# Mutating a minibinder against a bacterial FeoA-like domain

A methionine stands out at this binding site, projecting from a helix that also carries a lysine and lies beside a β-strand. The target is a bacterial ferrous iron transporter FeoA-like domain-containing protein, and the binder is an 86-residue minibinder. All structures and binding outcomes here are computed predictions, not assay results.

Target: MQAINLTDLKHGKDAQILEISKTLPGVQEKLIAMGILPGKTISLLHSFPSYVFQIGHSRFAVDHEIASAISIKMLEI

Starting binder: SEEEERIEIEAELAGVRVRLEGRSGGRVIIYLIKERERRRLTRRDRREIVRRLRRRIEELPEERRERLYEALEIAREMLEEIIEAQ

This is the structural model for those sequences.
């Protein structure tokens, strides 16, 4: 499995968030506060011009740098 | 670490909430659009949401506006995508 963060997720696949990187100052805390948490299922809707993804009933758009901070595990049904 | 550089603006209409967050000197722009299942979002609703957010941006110091205008355009596109998918 080569998928390691949100920028690697492909359309039609669901992933589980493993962790949020601490390398970008202040980003981890903000993402957590918005409900982007380890254990959540994430679906990528599209990646240009921003990474737009869905968790539950909410949609988010982040740039590439933030998307790279979201570590994931691919889900297979 | 400069907390005065964090800006957060929000509008809610027709069961959809849009939040834009900008950070001075930062490259973090976080958007949240929440959709309630039984509500139809119209283009009139999108126009009103965008107008409210733009007004909030215009109340900010000029040097903080550019990032939020970029975020607003992305949010506008996300709203249009929701409308088209209904």
């Amino acid at each position: 499995m080569q998928a390691i963060n949100l920028t690697d997720l492909k359309h039609g696949k669901d992933a589980q968030i493993l962790e949020i990187s601490k390398t970008l100052p202040g980003v981890q805390e903000k993402l957590i506060a918005m409900g982007i948490l380890p254990g959540k299922t994430i679906s990528l809707l599209h990646s240009f011009p921003s990474y737009v993804f869905q968790i539950g009933h909410s949609r988010f758009a982040v740039d590439h740098e933030i998307a790279s901070a979201i570590s994931i595990k691919m889900l297979e049904i | 670490s400069e907390e005065e550089e964090r800006i957060e603006i929000e509008a809610e209409l027709a069961g959809v909430r849009v939040r834009l967050e900008g950070r001075s000197g930062g490259r973090v722009i976080i958007y949240l659009i929440k959709e309630r299942e039984r509500r139809r979002l119209t283009r009139r609703d999108r126009r009103e949401i965008v107008r409210r957010l733009r007004r909030r941006i215009e109340e900010l110091p000029e040097e903080r506006r550019e990032r939020l205008y970029e975020a607003l355009e992305i949010a506008r596109e996300m709203l249009e995508e929701i409308i088209e998918a209904q």

In the starting model, binder Tyr31, Ile33 and Glu35 form backbone hydrogen bonds with target Ala61, Arg59 and His57, pairing the two strands. Binder Ile30 and Leu32 cover the target's methionine, Met34, while Glu21 forms a salt bridge with its lysine, Lys30. A script chooses the mutations, and each mutant is compared with the parent sequence, the best design so far.

## Y31W, L32R and M78L

This mutant is predicted to bind far more weakly. No reliable complex emerges. In the parent, binder Tyr31 rests on target Ala61, Leu32 on Met34 and Phe60, and Met78 on the target's sheet. Arginine may suit that greasy Met34 patch poorly, although any of the mutations could contribute.

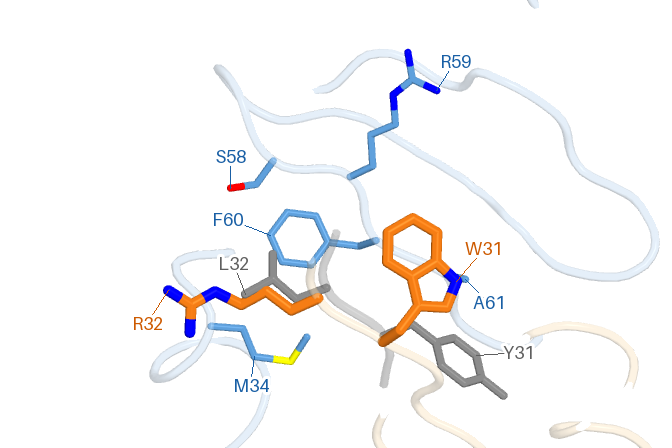
Y31W and L32R near target Met34, Phe60 and Ala61, with old side chains gray, new ones orange and target residues blue. Dashes in these pictures mark polar contacts in a single prediction; the text follows the consensus of the predictions, so the two can differ.

## R27K, L32H and E37Q

These mutations likely worsen binding. Binder Arg27 previously grazes target Asp63 and Glu65, and Glu37 lies against His57, but the mutant's placement is uncertain. Again, a polar residue replaces the leucine covering target Met34 and Phe60, a possible cause.

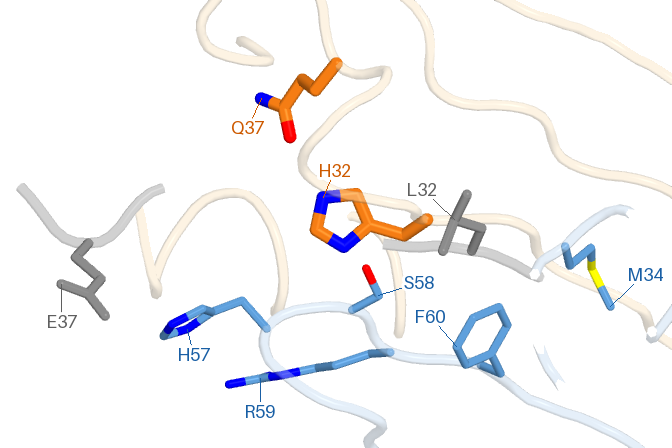
L32H and E37Q near target Met34, His57 and Phe60.

## E21D and V28D

This mutant is expected to keep roughly the parent's affinity. Binder Asp21 preserves the salt bridge to target Lys30. Asp28 only brushes Ile66, which the valine packs against, while binder Ile29 gains contact with Lys30, perhaps compensating. The parent is retained.

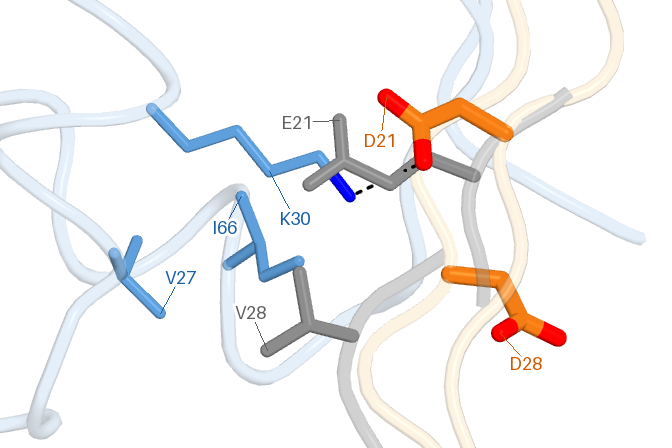
V28D and E21D near target Val27, Lys30 and Ile66.

## E21V and Y31Q

Carrying these mutations, the binder is predicted to attach far more firmly. Val21 trades the salt bridge for nonpolar contact with target Lys30 and Met34. Gln31 leaves Ala61, lies against Met34 and Phe60, and hydrogen-bonds to Ser58. Binder Arg27 gains a salt bridge with target Asp63.

The strand pairing also slips by one residue: binder Ile30, Leu32 and Lys34 now bond to target Ala61, Arg59 and His57. Because side chains alternate along a strand, Ile29 and Gln31 now face the target's Met34. This rearrangement may explain the gain, and both mutations enter the parent sequence.

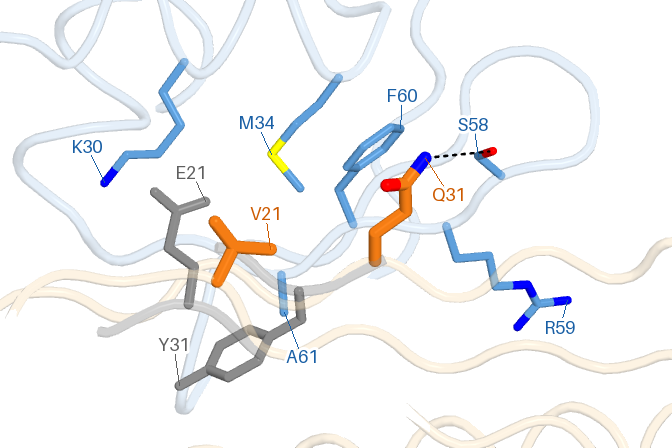
Y31Q and E21V near target Lys30, Met34, Ser58 and Phe60.

## E37G, E77I and M78F

These mutations sharply weaken predicted affinity. No dependable binding geometry results. Binder Glu37 and Glu77 have little target contact in the parent, whereas Met78 lies across target Arg59, Phe60 and Ala61. A rigid ring may fit there less well than flexible methionine.

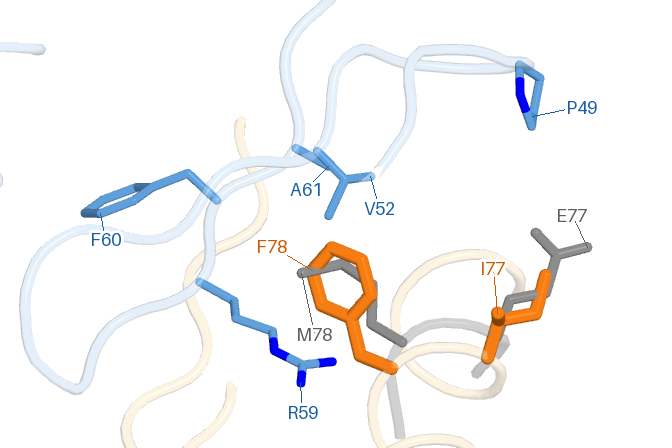
M78F and E77I near target Pro49, Arg59, Phe60 and Ala61.

## I29V, L32I and E81Y

Much worse binding is likely for this mutant. Binder Val29 keeps target Met34 and Val62 but no longer reaches Lys30 or Ile66. Ile32 preserves the backbone bond, while Tyr81 loses the glutamate's hydrogen bond to target His46. Both losses plausibly contribute.

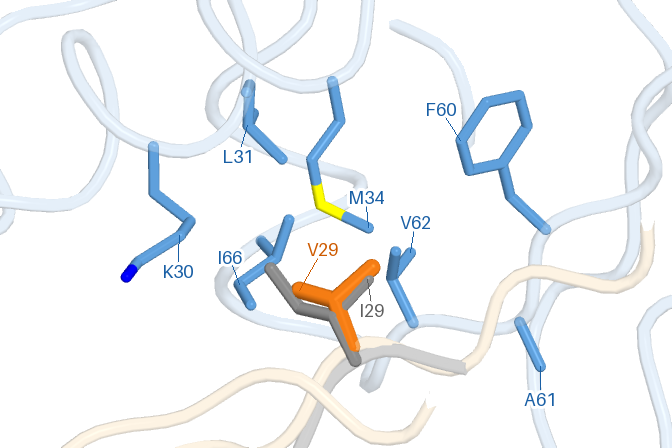
I29V near target Lys30, Met34, Val62 and Ile66.

## I29D and I74Y

This mutant is expected to lose much of its affinity. It cannot be placed with confidence. Binder Ile74 only skims target Ser50 and Ala61, but Ile29 nestles among Met34, Val62 and Ile66, where burying a carboxylate would probably be costly.

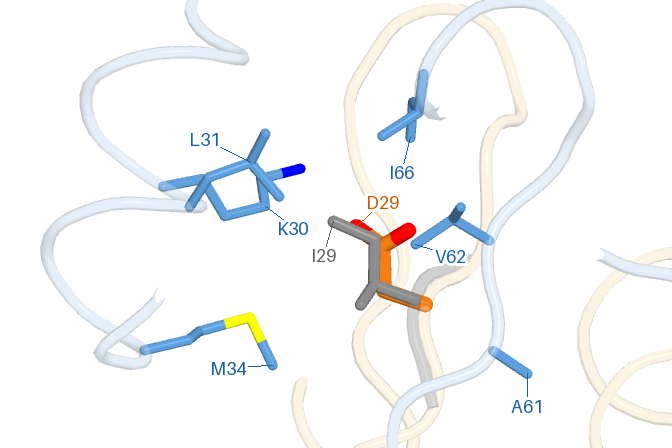
I29D, overlaid on the parent's pose, near target Met34, Val62 and Ile66.

## Q31D, I33G and K34D

With these mutations, modelled attachment is far less firm. Binder Asp31 still meets target Met34 and Phe60 but loses the Ser58 hydrogen bond. Gly33 gains a backbone bond to Arg59, while Asp34 loses the one to His57. Binder Met78 and Glu81 also lose packing. Glycine and aspartate are poor strand formers, which may unsettle the pairing.

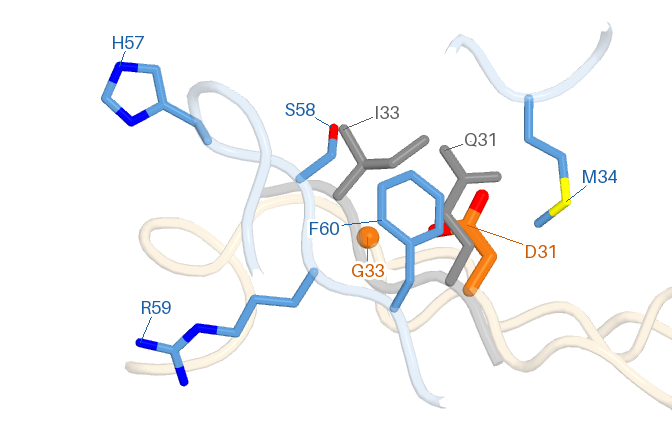
Q31D and I33G near target Met34, Ser58, Arg59 and Phe60.

## R23V and I30W

This pair weakens predicted affinity. Binder Val23 replaces a positive charge near target Lys30 with packing against Val27 and Lys30, giving up a hydrogen bond to Pro25. Trp30 keeps its bond to Ala61 and spreads onto Arg59 and Phe60. Binder Met78 loses Arg59, suggesting that the ring competes for space.

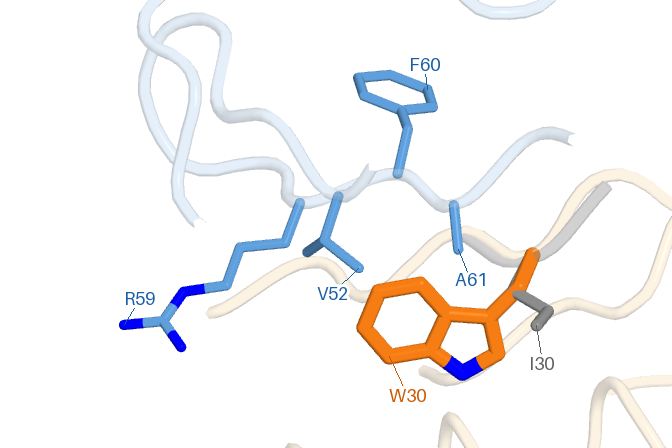
I30W near target Arg59, Phe60 and Ala61.

## I30F, I33Q and K34Y

The likely result is much worse binding. Binder Phe30 and Tyr34 keep their backbone bonds, and position 33 stays peripheral. As Phe30 reaches target Phe60, however, binder Met78 loses Phe60 and Ala61, and Gln31 loses its Ser58 bond. Crowding by the ring is again plausible.

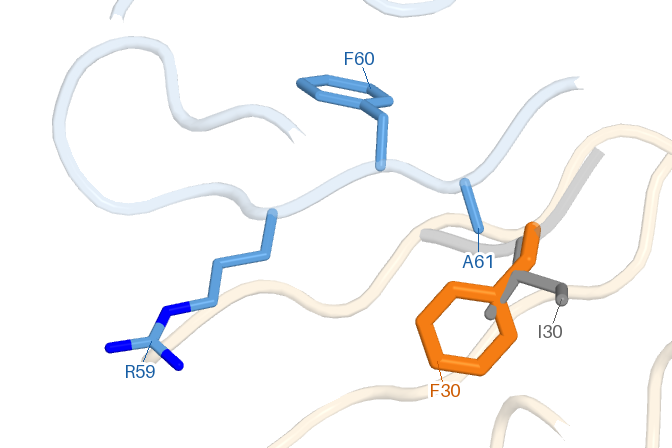
I30F near target Arg59, Phe60 and Ala61.

## R23F, I29Y and L32M

This mutant is predicted to lose substantial affinity. Binder Phe23 settles against target Lys30 and Met34, Tyr29 exchanges Lys30 for Leu31, and Met32 keeps the backbone bond. Binder Val21 loses both Lys30 and Met34, so the rings may displace useful packing.

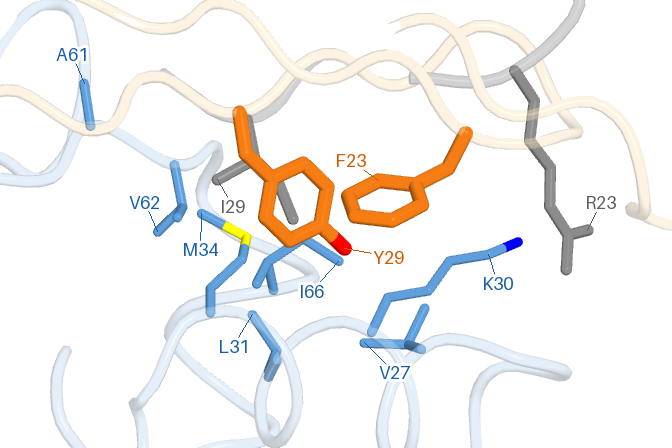
I29Y and R23F near target Lys30, Leu31, Met34 and Ile66.

## L32F, I74V and I82L

Carrying these mutations, the binder is expected to hold far less firmly. Positions 74 and 82 remain marginal contacts. Binder Phe32 adds packing against target Arg59 to its backbone bond, while Met78 loses Arg59 and Phe60. The ring may obstruct the binder's helix.

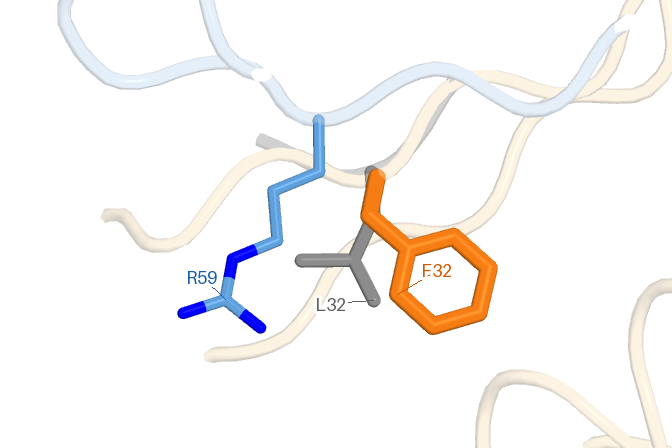
L32F beside target Arg59.

## R23M, L32V and E81D

These mutations improve predicted affinity. Binder Met23 lies against target Val27 and Lys30, removing a like charge near the lysine. The arginine's bond to target Pro25 disappears, but binder Ser24 supplies another. Val32 and Asp81 retain hydrogen bonds to target Arg59 and His46, and binder Ile82 gains contact with Arg59. Reduced repulsion and a closer fit may both help, and all three mutations join the parent sequence.

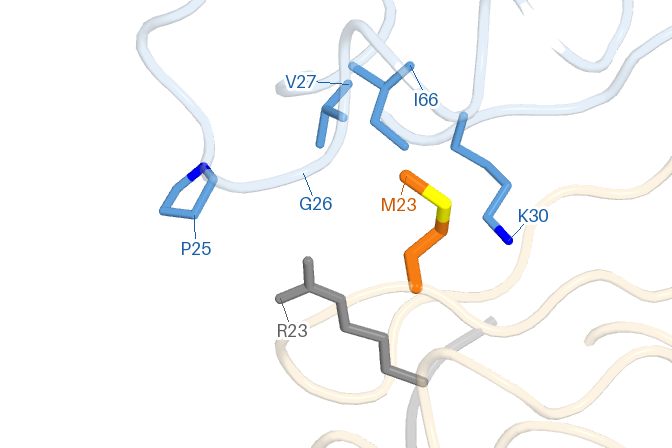
R23M near target Pro25, Val27 and Lys30.

## E5D, I30Y and K34N

Binding is likely far worse for this mutant. Binder Asp5 loses a faint contact with target Lys30, Tyr30 keeps the isoleucine's Ala61 contacts, and Asn34 loses the backbone bond to His57. Binder Arg27 also loses its salt bridge to target Asp63. Interactions at both ends of the strand thus disappear, possibly explaining the decline.

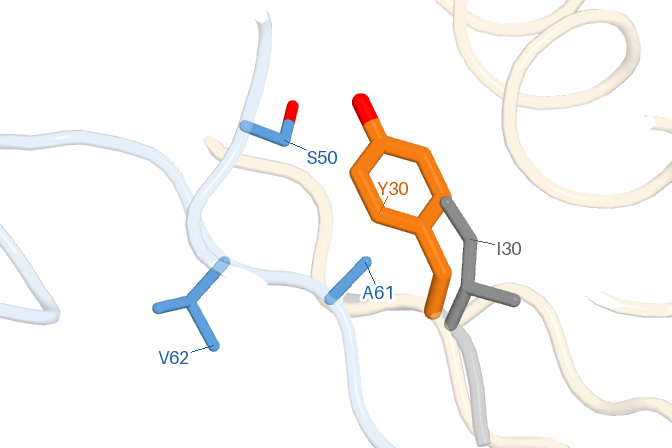
I30Y near target Ser50, Ala61 and Val62.

## I33Q and R39Q

This mutant is predicted to keep about the same affinity. Binder residue 33 only grazes target His57 and Ser58 either way, and residue 39 makes no lasting contact. Binder Ser24 loses its bond to target Pro25 at little apparent cost. The parent stands.

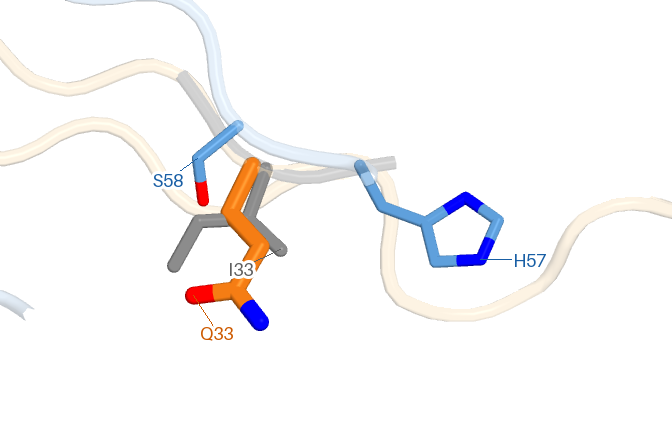
I33Q near target His57 and Ser58.

## M23Q, V32H and D81L

With these mutations, computed attachment is much less firm. Binder Gln23 loses the methionine's packing against target Val27 and Lys30, and Leu81 exchanges the His46 hydrogen bond for contact with Pro49. His32 keeps its backbone bond, but the binder shifts and Val21 leaves target Met34. Losing anchors on both flanks may allow this movement.

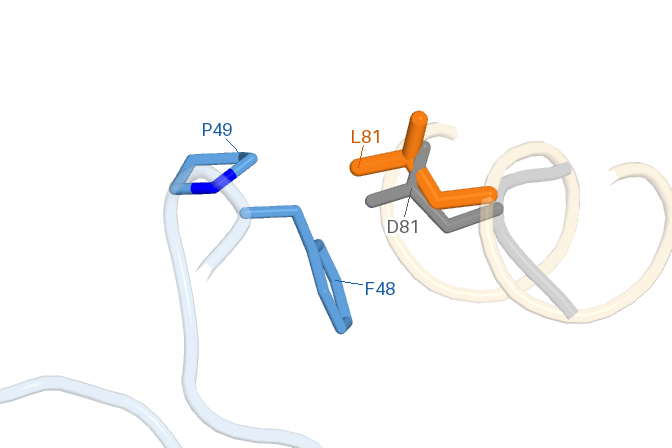
D81L near target Phe48 and Pro49, with the parent overlaid on the new pose.

## I29Y and I30W

This pair greatly weakens predicted affinity. Binder Tyr29 loses target Met34 and Ile66 and barely reaches Val62. Trp30 now contacts Lys30, Met34 and Val62 as well as Ala61, but loses its backbone bond. Adjacent large rings appear to disrupt the strand's fit.

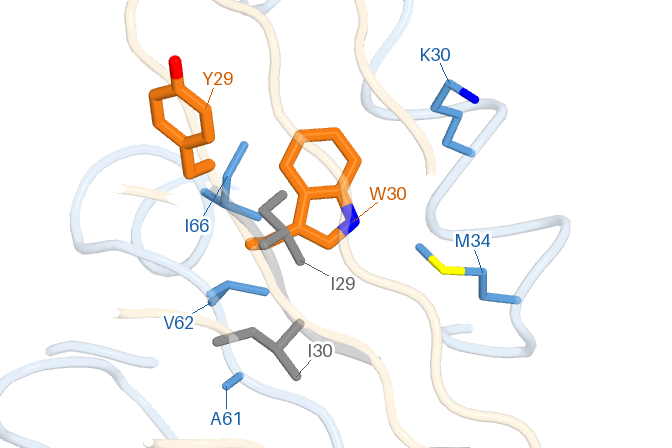
I29Y and I30W near target Met34, Ala61 and Val62, with the parent overlaid on the new pose.

## E5N, R19E and V21I

These mutations likely worsen binding. Binder Asn5 gains a hydrogen bond and packing with target Lys30, Glu19 loses a slight touch on Met34, and Ile21 keeps the valine's partners. The contacts do not explain the decline.

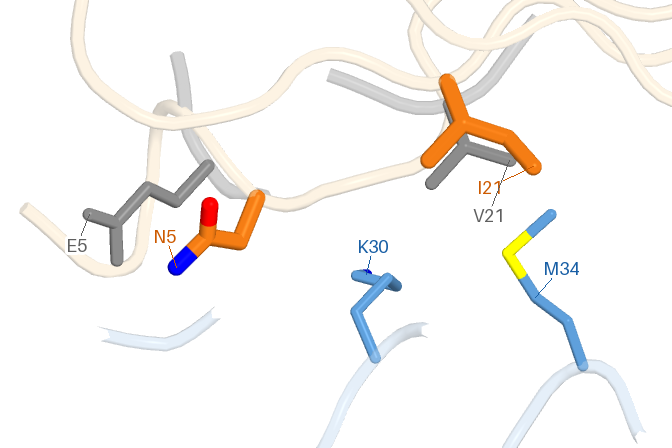
V21I and E5N near target Lys30 and Met34.

## R6E, S24P and K34Q

This mutant is expected to gain affinity. Binder Glu6 forms a salt bridge with target Lys30, where the arginine has no stable contact. Pro24 gives up the bond to target Pro25, Gln34 keeps the backbone bond to His57, and binder Arg36 comes to rest on that histidine. The new charge pair is a plausible contributor, and all three mutations are kept.

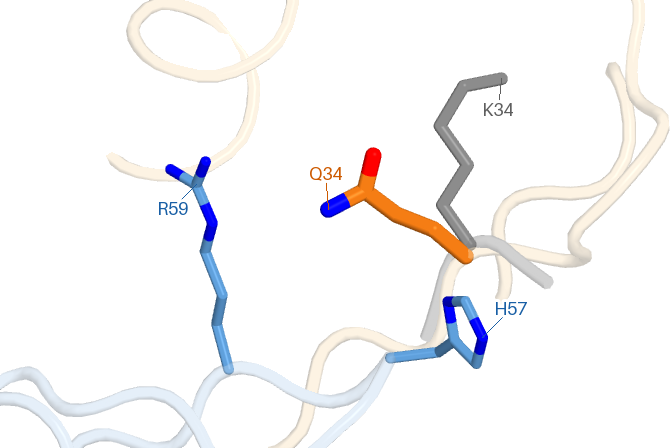
K34Q near target His57 and Arg59.

## The resulting design

The last mutant is the best overall, with a confidently modelled interface and far stronger predicted binding than the start. It carries R6E, E21V, R23M, S24P, Y31Q, L32V, K34Q and E81D.

Final binder: SEEEEEIEIEAELAGVRVRLVGMPGGRVIIQVIQERERRRLTRRDRREIVRRLRRRIEELPEERRERLYEALEIAREMLEDIIEAQ

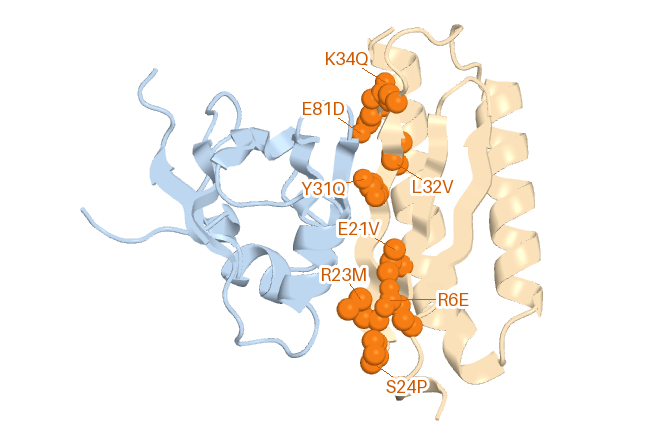
The final complex, with the target pale blue, the binder pale orange and mutated side chains as orange spheres.

## What the target wants

Because mutations always come in groups, individual preferences remain inferences. The predictions favor a binder strand whose residues 30, 32 and 34 pair with target Ala61, Arg59 and His57. Compact branched side chains suit positions 30 and 32, plausibly leaving room for binder Met78 on the target's sheet.

Around target Met34, the models favor binder Val21, Ile29 and Gln31, the last also bonding to Ser58. Target Lys30 suits nonpolar packing from binder Val21 and Met23, with acids at positions 6 and 8 meeting its charge. On the flanks, binder Arg27 complements target Asp63 and Glu65, and an acid at 81 bonds to His46. Positions 33 and 39 tolerate glutamine.

The predictions argue against aromatic rings at binder positions 29, 30, 32 and 78, aspartate at 29 or 31, and hydrophobic replacements at 81. An added contact is unlikely to help if it displaces existing packing or breaks the strand pairing.